The landmark of this site is a tryptophan that projects from a helix, next to strands bearing leucines and a phenylalanine. It belongs to a putative pre-16S rRNA nuclease from Gammaproteobacteria, the target of a 92-residue minibinder. All structures here are computed, and every effect on binding is a prediction model's judgement of the interface, not a measurement.

Target sequence: MTTPTLILALDFGVKKMGMALGNTLTADARPFDILAMDNGQPDWDNLLGIIEQWRIDVVVVGLPLNMDGTDSMLSKRAAKFARRLAHRLGERHLPVQVYMYDERLSSHEARMMAWERGWIKHERDPIDDVSACLLVDGYFNSPELARYVGSYHDNEQKGKD

Starting binder: MSKEKEIKFLTEMIILMDLILELIDAYRRGESMEVMEKIGKKILKRFPKVFTEEDKEKMKEIVTKGMSDREASRELIKMYLEAFEKLRKLYQ

Co-folded model of the target and the binder:
């Protein structure tokens, strides 16, 4: 029996960030929470505490590219956040791998999923953590499309940004 | 901890996490108290060395207080983290 892997997916935003959990034992993605963000910055102690306490093995950060595959302003900020996350995980010596995953076309799909599963009751209900579920699903179904950012082991070489 | 005990612990931790998230999902969907009580009973039955009847009543209190979805989620996650430490001790 192989060691099960626990995955935290993050749908980055400048004002809020959706979080979802997945694992290799059940392969189910579940919405977890939506964190407040201050101009793209989380409460780092809170976020890193969640990662440590839940024993997260892999973090997947959404990469909101433009439809033509070029970087958007938000995708550039998401990439910066992912690099900062990898650095801070290294500072705490947490053995966590950080990836980014393309999330083009995810917003309509997330809304449909939320309705189908009864996770929302009204059209205006927030779906940020449901959107993060699609990142978990994407990572499980097509892990070769994930873009590696960093890990604790890489930070042993004096972590580079 | 041996490799086999570590895998067993991580498996149990994930099952516990999934059950807690199932309760949170049911709350967010506005499921009946009967549905939420059934999930709570499943948690106690699966993890009898970690949860007591008092913990079941605490879960019920959380879901009946009229909390926002986020407040309820945070309280249930806190219970999970406390239970996680008890589960860890059982595998030491």
């Amino acid at each position: 029996m192989t060691t099960p892997t626990l995955i935290l997916a993050l749908d980055f935003g400048v004002k809020k960030m959706g979080m979802a959990l997945g694992n290799t034992l059940t392969a189910d993605a579940r919405p977890f929470d939506i964190l407040a963000m201050d101009n793209g910055q989380p409460d780092w102690d809170n976020l890193l505490g969640i990662i440590e306490q839940w024993r997260i093995d892999v973090v997947v950060v959404g990469l909101p590219l433009n439809m033509d595959g070029t970087d958007s302003m938000l995708s550039k900020r998401a990439a910066k956040f992912a690099r900062r996350l990898a650095h801070r995980l290294g500072e705490r010596h947490l053995p966590v791998q950080v990836y980014m995953y393309d999330e083009r076309l995810s917003s309509h799909e997330a809304r449909m999923m939320a309705w189908e599963r009864g996770w929302i009751k009204h059209e205006r209900d927030p779906i940020d953590d449901v959107s993060a579920c699609l990142l978990v699903d994407g990572y499980f179904n097509s892990p070769e499309l994930a873009r590696y950012v960093g890990s604790y082991h890489d930070n042993e070489q004096k972590g580079k940004d | 901890m041996s490799k086999e005990k570590e895998i067993k612990f991580l498996t149990e931790m994930i099952i516990l996490m999934d059950l807690i998230l199932e309760l949170i999902d049911a709350y967010r969907r506005g499921e009946s108290m009967e549905v939420m009580e059934k999930i709570g009973k499943k948690i106690l039955k699966r993890f009898p060395k970690v949860f007591t009847e008092e913990d079941k009543e605490k879960m019920k209190e959380i879901v009946t207080k009229g909390m926002s979805d986020r407040e309820a989620s945070r309280e249930l996650i806190k219970m999970y983290l406390e239970a996680f430490e008890k589960l860890r001790k059982l595998y030491q």

The binder approaches with helices 1 and 4. Its Met17, Ile77, Tyr80 and Leu81 gather around that tryptophan, the target's Trp54, while helix 1 stretches from the target's N-terminus past Arg30 to Trp119. Each design is compared with the baseline, the best binder so far.

## Design 1: positions 9 and 80

With tryptophan in place of the binder's Phe9 and phenylalanine in place of Tyr80, the design comes out ahead in the prediction. Position 9 only grazes the target's Arg55 either way, and Phe80 lacks Tyr80's steady contact with target Trp54. Binder Ile14 newly reaches target Leu6, but the contacts don't single out a cause. Both changes enter the baseline.

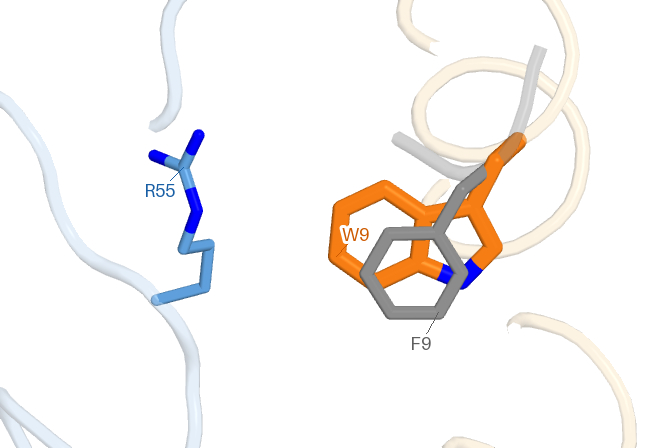
Tryptophan in place of Phe9 near target Arg55, with the old side chain gray, the new one orange and target residues blue. Each close-up shows one of several predicted models, with close polar atoms joined by dashes; the discussion ignores those that don't recur across predictions.

## Design 2: positions 4 and 11

Isoleucine in place of the binder's Glu4, with valine in place of Thr11, leaves the prediction about level. Position 4 has no lasting target contact in either form, and position 11 trades the target's Leu25 for Pro4. Neither change is kept.

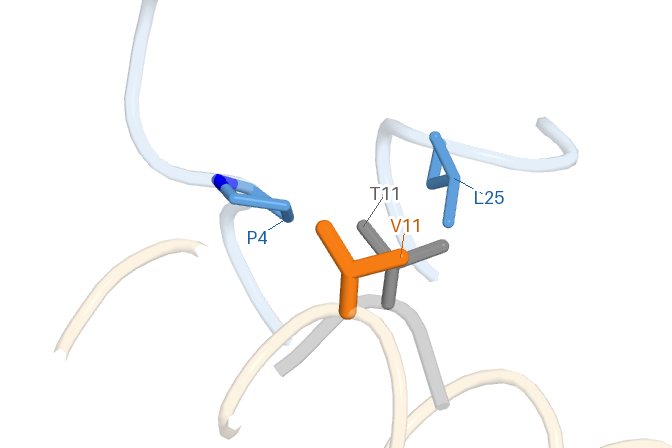
Valine in place of Thr11, with target Pro4 and Leu25.

## Design 3: position 9

Phenylalanine in place of the binder's Trp9 comes out behind in the prediction. The model no longer places the binder confidently. This reversal suggests that the larger ring matters, at least alongside Phe80, although its faint contact with target Arg55 hardly explains why. Trp9 stays.

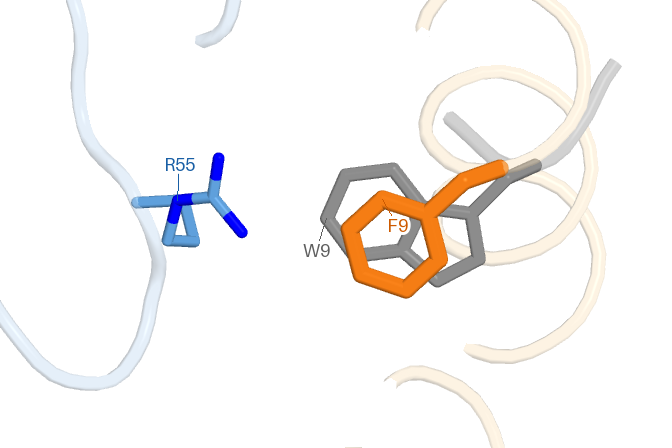
Phenylalanine in place of Trp9, with target Arg55.

## Design 4: positions 11 and 18

The modelled interface deteriorates with isoleucine in place of the binder's Thr11 and serine in place of Asp18. Thr11 rests on the target's Leu25, and Asp18 brushes its Asn23, Thr26 and Arg30. The variant has no reliable docking arrangement, and either change could be responsible, so both are dropped.

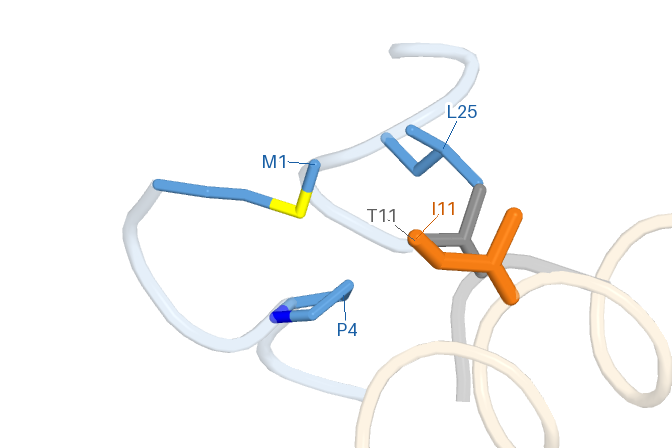
Isoleucine in place of Thr11, with target Met1, Pro4 and Leu25.

## Design 5: position 10

Valine in place of the binder's Leu10 makes little difference to the prediction. Leucine lies against the target's Pro4 and Arg55, while valine touches Thr3 and Pro4. A shorter aliphatic side chain apparently suffices to cover the proline, but Leu10 remains in the baseline.

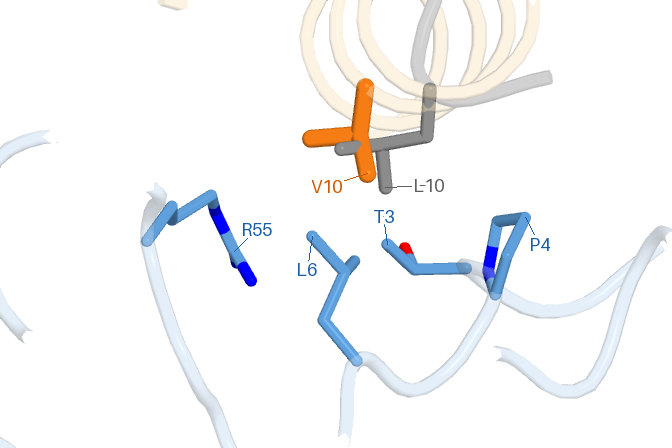
Valine in place of Leu10, with target Thr3, Pro4, Leu6 and Arg55.

## Design 6: position 21

With phenylalanine in place of the binder's Leu21, the modelled interface improves greatly. The ring keeps leucine's contacts with the target's Leu21, Arg30 and Phe32 and extends to Trp54, probably filling this largely hydrophobic patch more completely. Elsewhere, binder Arg28 settles against target Trp119, while binder Met13 and Met17 lose target Arg55 and Leu6, respectively. Phe21 is carried forward.

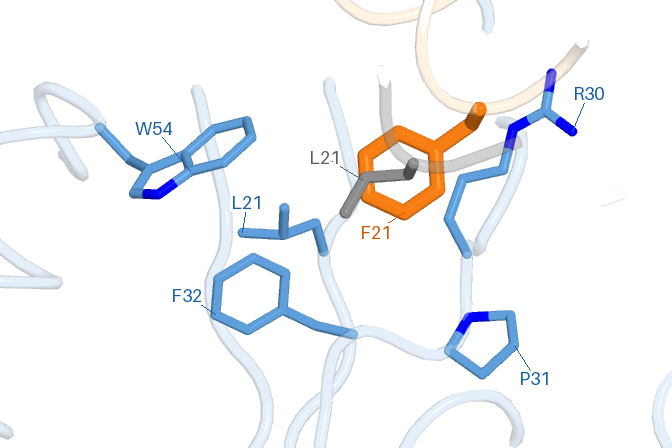
Phenylalanine in place of Leu21, with target Leu21, Arg30, Pro31, Phe32 and Trp54.

## Design 7: position 3

The prediction holds roughly steady with asparagine in place of the binder's Lys3. A glancing contact with the target's Thr3 becomes a hydrogen bond. Near the ends of both chains, such a bond may gain little over bonding to water. The change is not adopted.

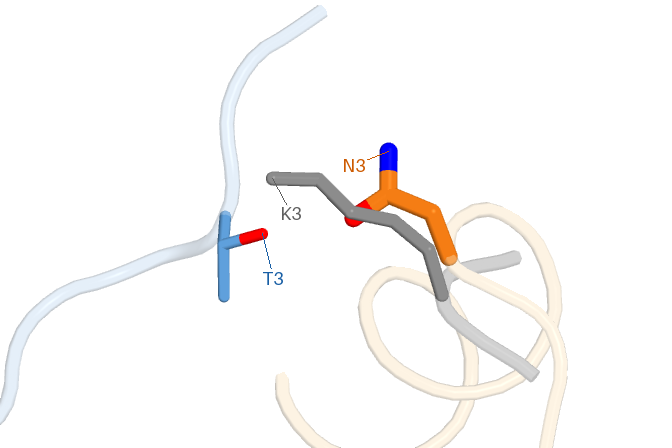
Asparagine in place of Lys3, with target Thr3.

## Design 8: positions 14 and 25

Glutamine in place of the binder's Ile14, together with valine in place of Asp25, comes out far behind in the prediction. Ile14 nestles among the target's Pro4, Leu6, Asn23 and Leu25, while Asp25 forms a salt bridge with its Arg30 and a hydrogen bond with Trp119. The variant cannot be positioned with confidence. Each change plausibly mismatches its surroundings, one adding polarity and the other removing charge, and both are discarded.

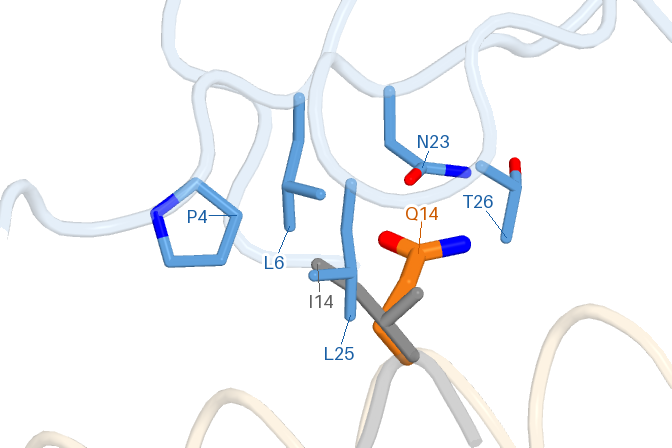
Glutamine in place of Ile14, with target Pro4, Leu6, Asn23, Leu25 and Thr26.

## Design 9: position 10

The modelled interface deteriorates sharply with histidine in place of the binder's Leu10. Histidine meets the target's Thr3 but leaves Pro4 and Arg55. Binder Ile7 loses target Met1 and Thr2, and binder Ile14 loses target Leu6, although binder Asp18 gains hydrogen bonds to target Asn23 and Thr26. Since valine is tolerated and keeps Pro4, the polar ring probably fits poorly against that proline. Leu10 is retained.

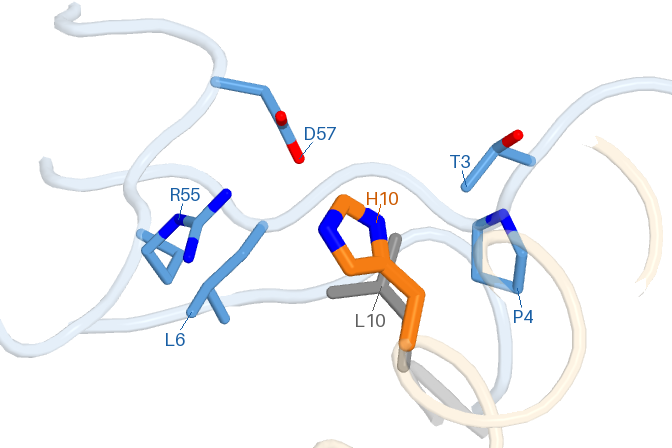
Histidine in place of Leu10, with target Thr3, Pro4, Leu6, Arg55 and Asp57.

## Design 10: position 28

Tryptophan in place of the binder's Arg28 falls far behind in the prediction. Both residues lie against the target's Trp119 and make a backbone hydrogen bond with Lys121, so the local contacts explain little. Binder Phe21 does lose target Trp54. The bulky ring may shift the helix, or the positive charge may be missed near target Asp129. The baseline stands.

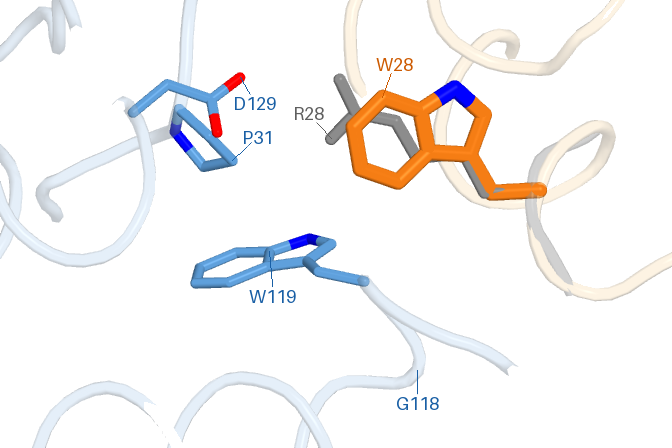
Tryptophan in place of Arg28, with target Pro31, Gly118, Trp119 and Asp129.

## Design 11: position 69

With glycine in place of the binder's Asp69, the design comes out behind in the prediction. The salt bridge to the target's Lys121 disappears, with nothing to replace it. Glycine may also loosen helix 4. Asp69 stays.

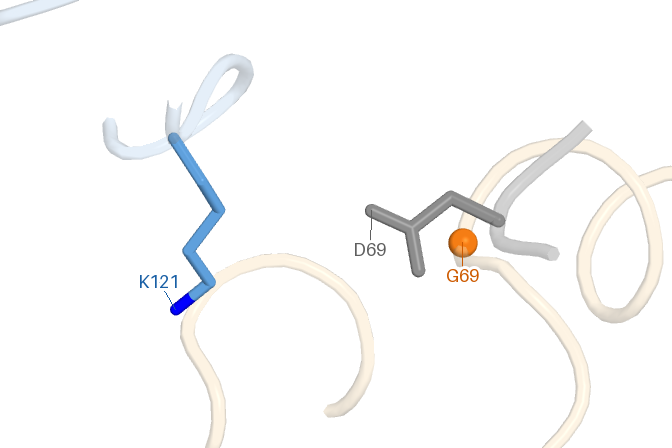
Glycine in place of Asp69, with target Lys121.

## Design 12: positions 27 and 70

Leucine in place of the binder's Tyr27 and glutamine in place of Arg70 make the modelled interface deteriorate severely. Position 27 only skims the target's Lys121 either way. Arg70 lies on target Ile34, hydrogen-bonds to the Pro126 backbone and pairs with Asp129, whereas the shorter, neutral glutamine makes only marginal contact. Binder Arg74 also slips off target Asp33. Losing Arg70 is the likelier cause, though it is not isolated, and neither change is kept.

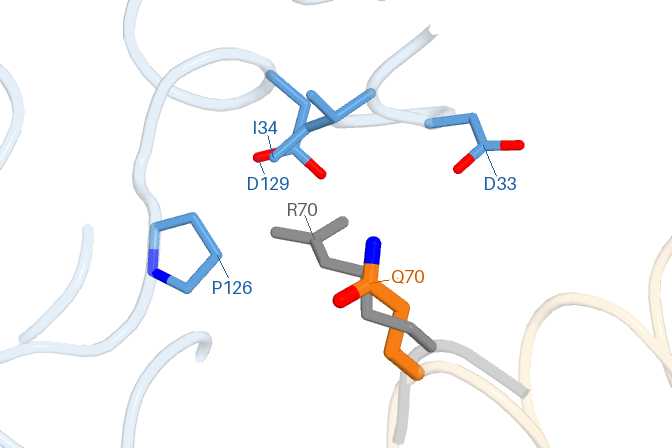
Glutamine in place of Arg70, with target Asp33, Ile34, Pro126 and Asp129.

## Design 13: positions 22 and 28

The modelled interface improves with aspartate in place of the binder's Glu22 and lysine in place of Arg28. Glu22 has no stable partner on the target, but Asp22 forms a salt bridge with Arg30. Lys28 remains positive and stays on target Trp119, though the backbone hydrogen bond with Lys121 is absent here. The new bridge may contribute, but the changes are not tested separately. Both join the baseline.

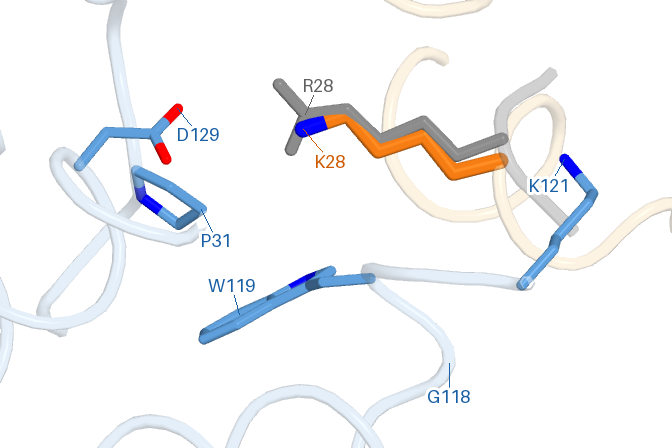
Lysine in place of Arg28, with target Pro31, Gly118, Trp119, Lys121 and Asp129.

## Design 14: position 77

Methionine in place of the binder's Ile77 comes out ahead in the prediction. Both contact the target's Phe32 and Trp54, but the flexible, unbranched methionine may fit those rings more comfortably. The binder's Met17, Asp25 and Phe84 also gain packing against the target's Leu6, Trp119 and Arg55, respectively. Met77 is carried forward.

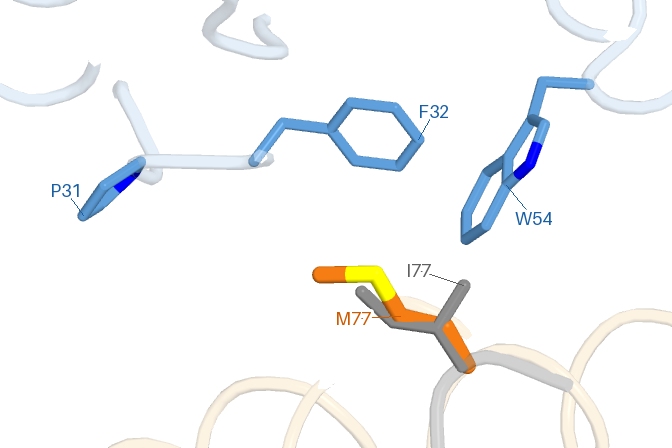
Methionine in place of Ile77, with target Pro31, Phe32 and Trp54.

## Design 15: positions 74 and 84

With tryptophan in place of the binder's Arg74 and tyrosine in place of Phe84, the modelled interface deteriorates. Trp74 touches the target's Phe32 and hydrogen-bonds to Asp33, but gives up arginine's salt bridge there. Tyr84 merely brushes target Arg55, where Phe84 sits firmly. Binder Arg70 also loses target Ile34 and Asp129. Weaker charge pairing may be part of the cost, and both changes are dropped.

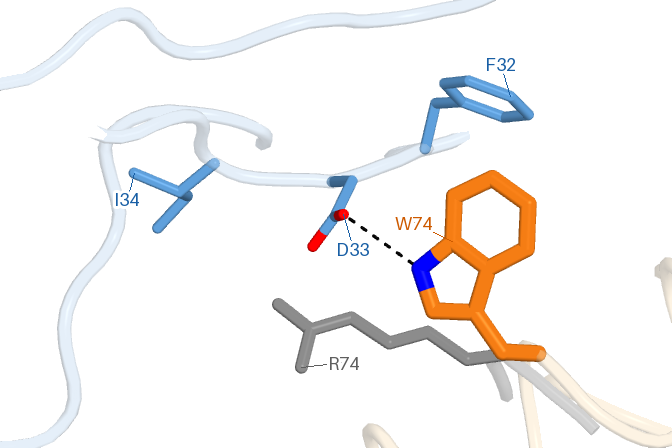
Tryptophan in place of Arg74, with target Phe32, Asp33 and Ile34.

## Design 16: positions 14 and 17

Serine in place of the binder's Ile14, with glutamine in place of Met17, comes out behind in the prediction. Ser14 keeps the target's Asn23 and Leu25 but loses Pro4 and Leu6. Gln17 exchanges packing on target Leu6 and Trp54 for a hydrogen bond to Asn23, which probably cannot repay the lost hydrophobic cover. Neither change is adopted.

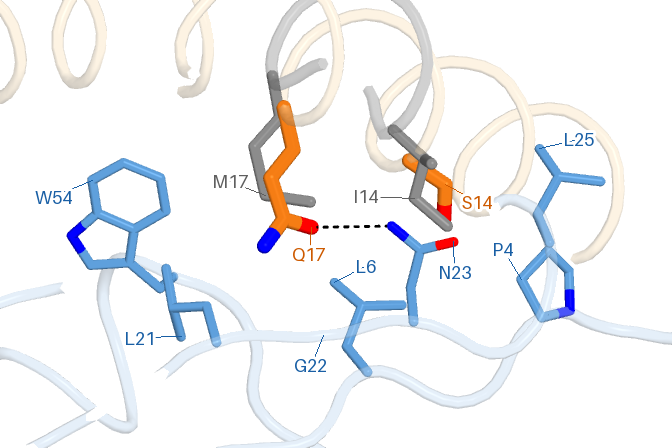
Serine in place of Ile14 and glutamine in place of Met17, with target Pro4, Leu6, Leu21, Gly22, Asn23, Leu25 and Trp54.

## What the target wants

The best binder is design 14, carrying Trp9, Phe21, Asp22, Lys28, Met77 and Phe80. It comes out far ahead of the start in the prediction, with a confidently modelled interface.

Final binder: MSKEKEIKWLTEMIILMDLIFDLIDAYKRGESMEVMEKIGKKILKRFPKVFTEEDKEKMKEIVTKGMSDREASRELMKMFLEAFEKLRKLYQ

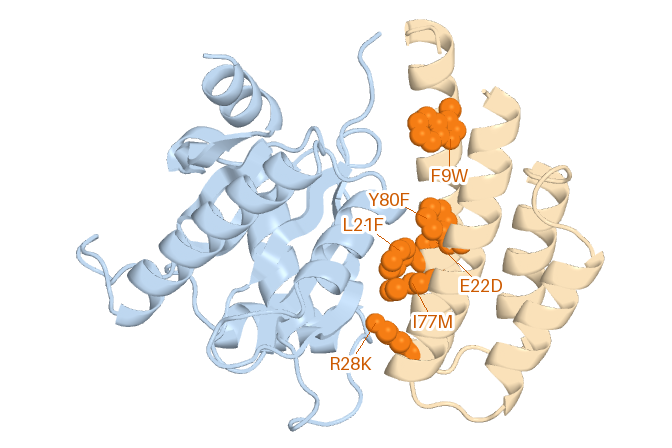
The final complex, with the target pale blue, the binder pale orange and side chains that differ from the start as orange spheres.

The predictions favor a hydrophobic center around the target's Trp54, with the binder's Phe21 and Met77 supported by Met17, Phe80 and Leu81. Toward the target's Pro4 and Leu6, they favor aliphatic residues at binder positions 10 and 14, with tryptophan at 9 beside target Arg55.

Around that center, they favor complementary charges: binder aspartates at 18, 22 and 25 for the target's Arg30 and at 69 for Lys121, and binder arginines at 70 and 74 for its Asp129 and Asp33. Binder position 28, against target Trp119, suits a long, positively charged side chain.

The predictions argue against histidine at binder position 10, tryptophan at 28 and glycine at 69. They also disfavor polar residues at 14 and 17 and neutral ones at 18, 25, 70 and 74, though that evidence comes only from paired changes.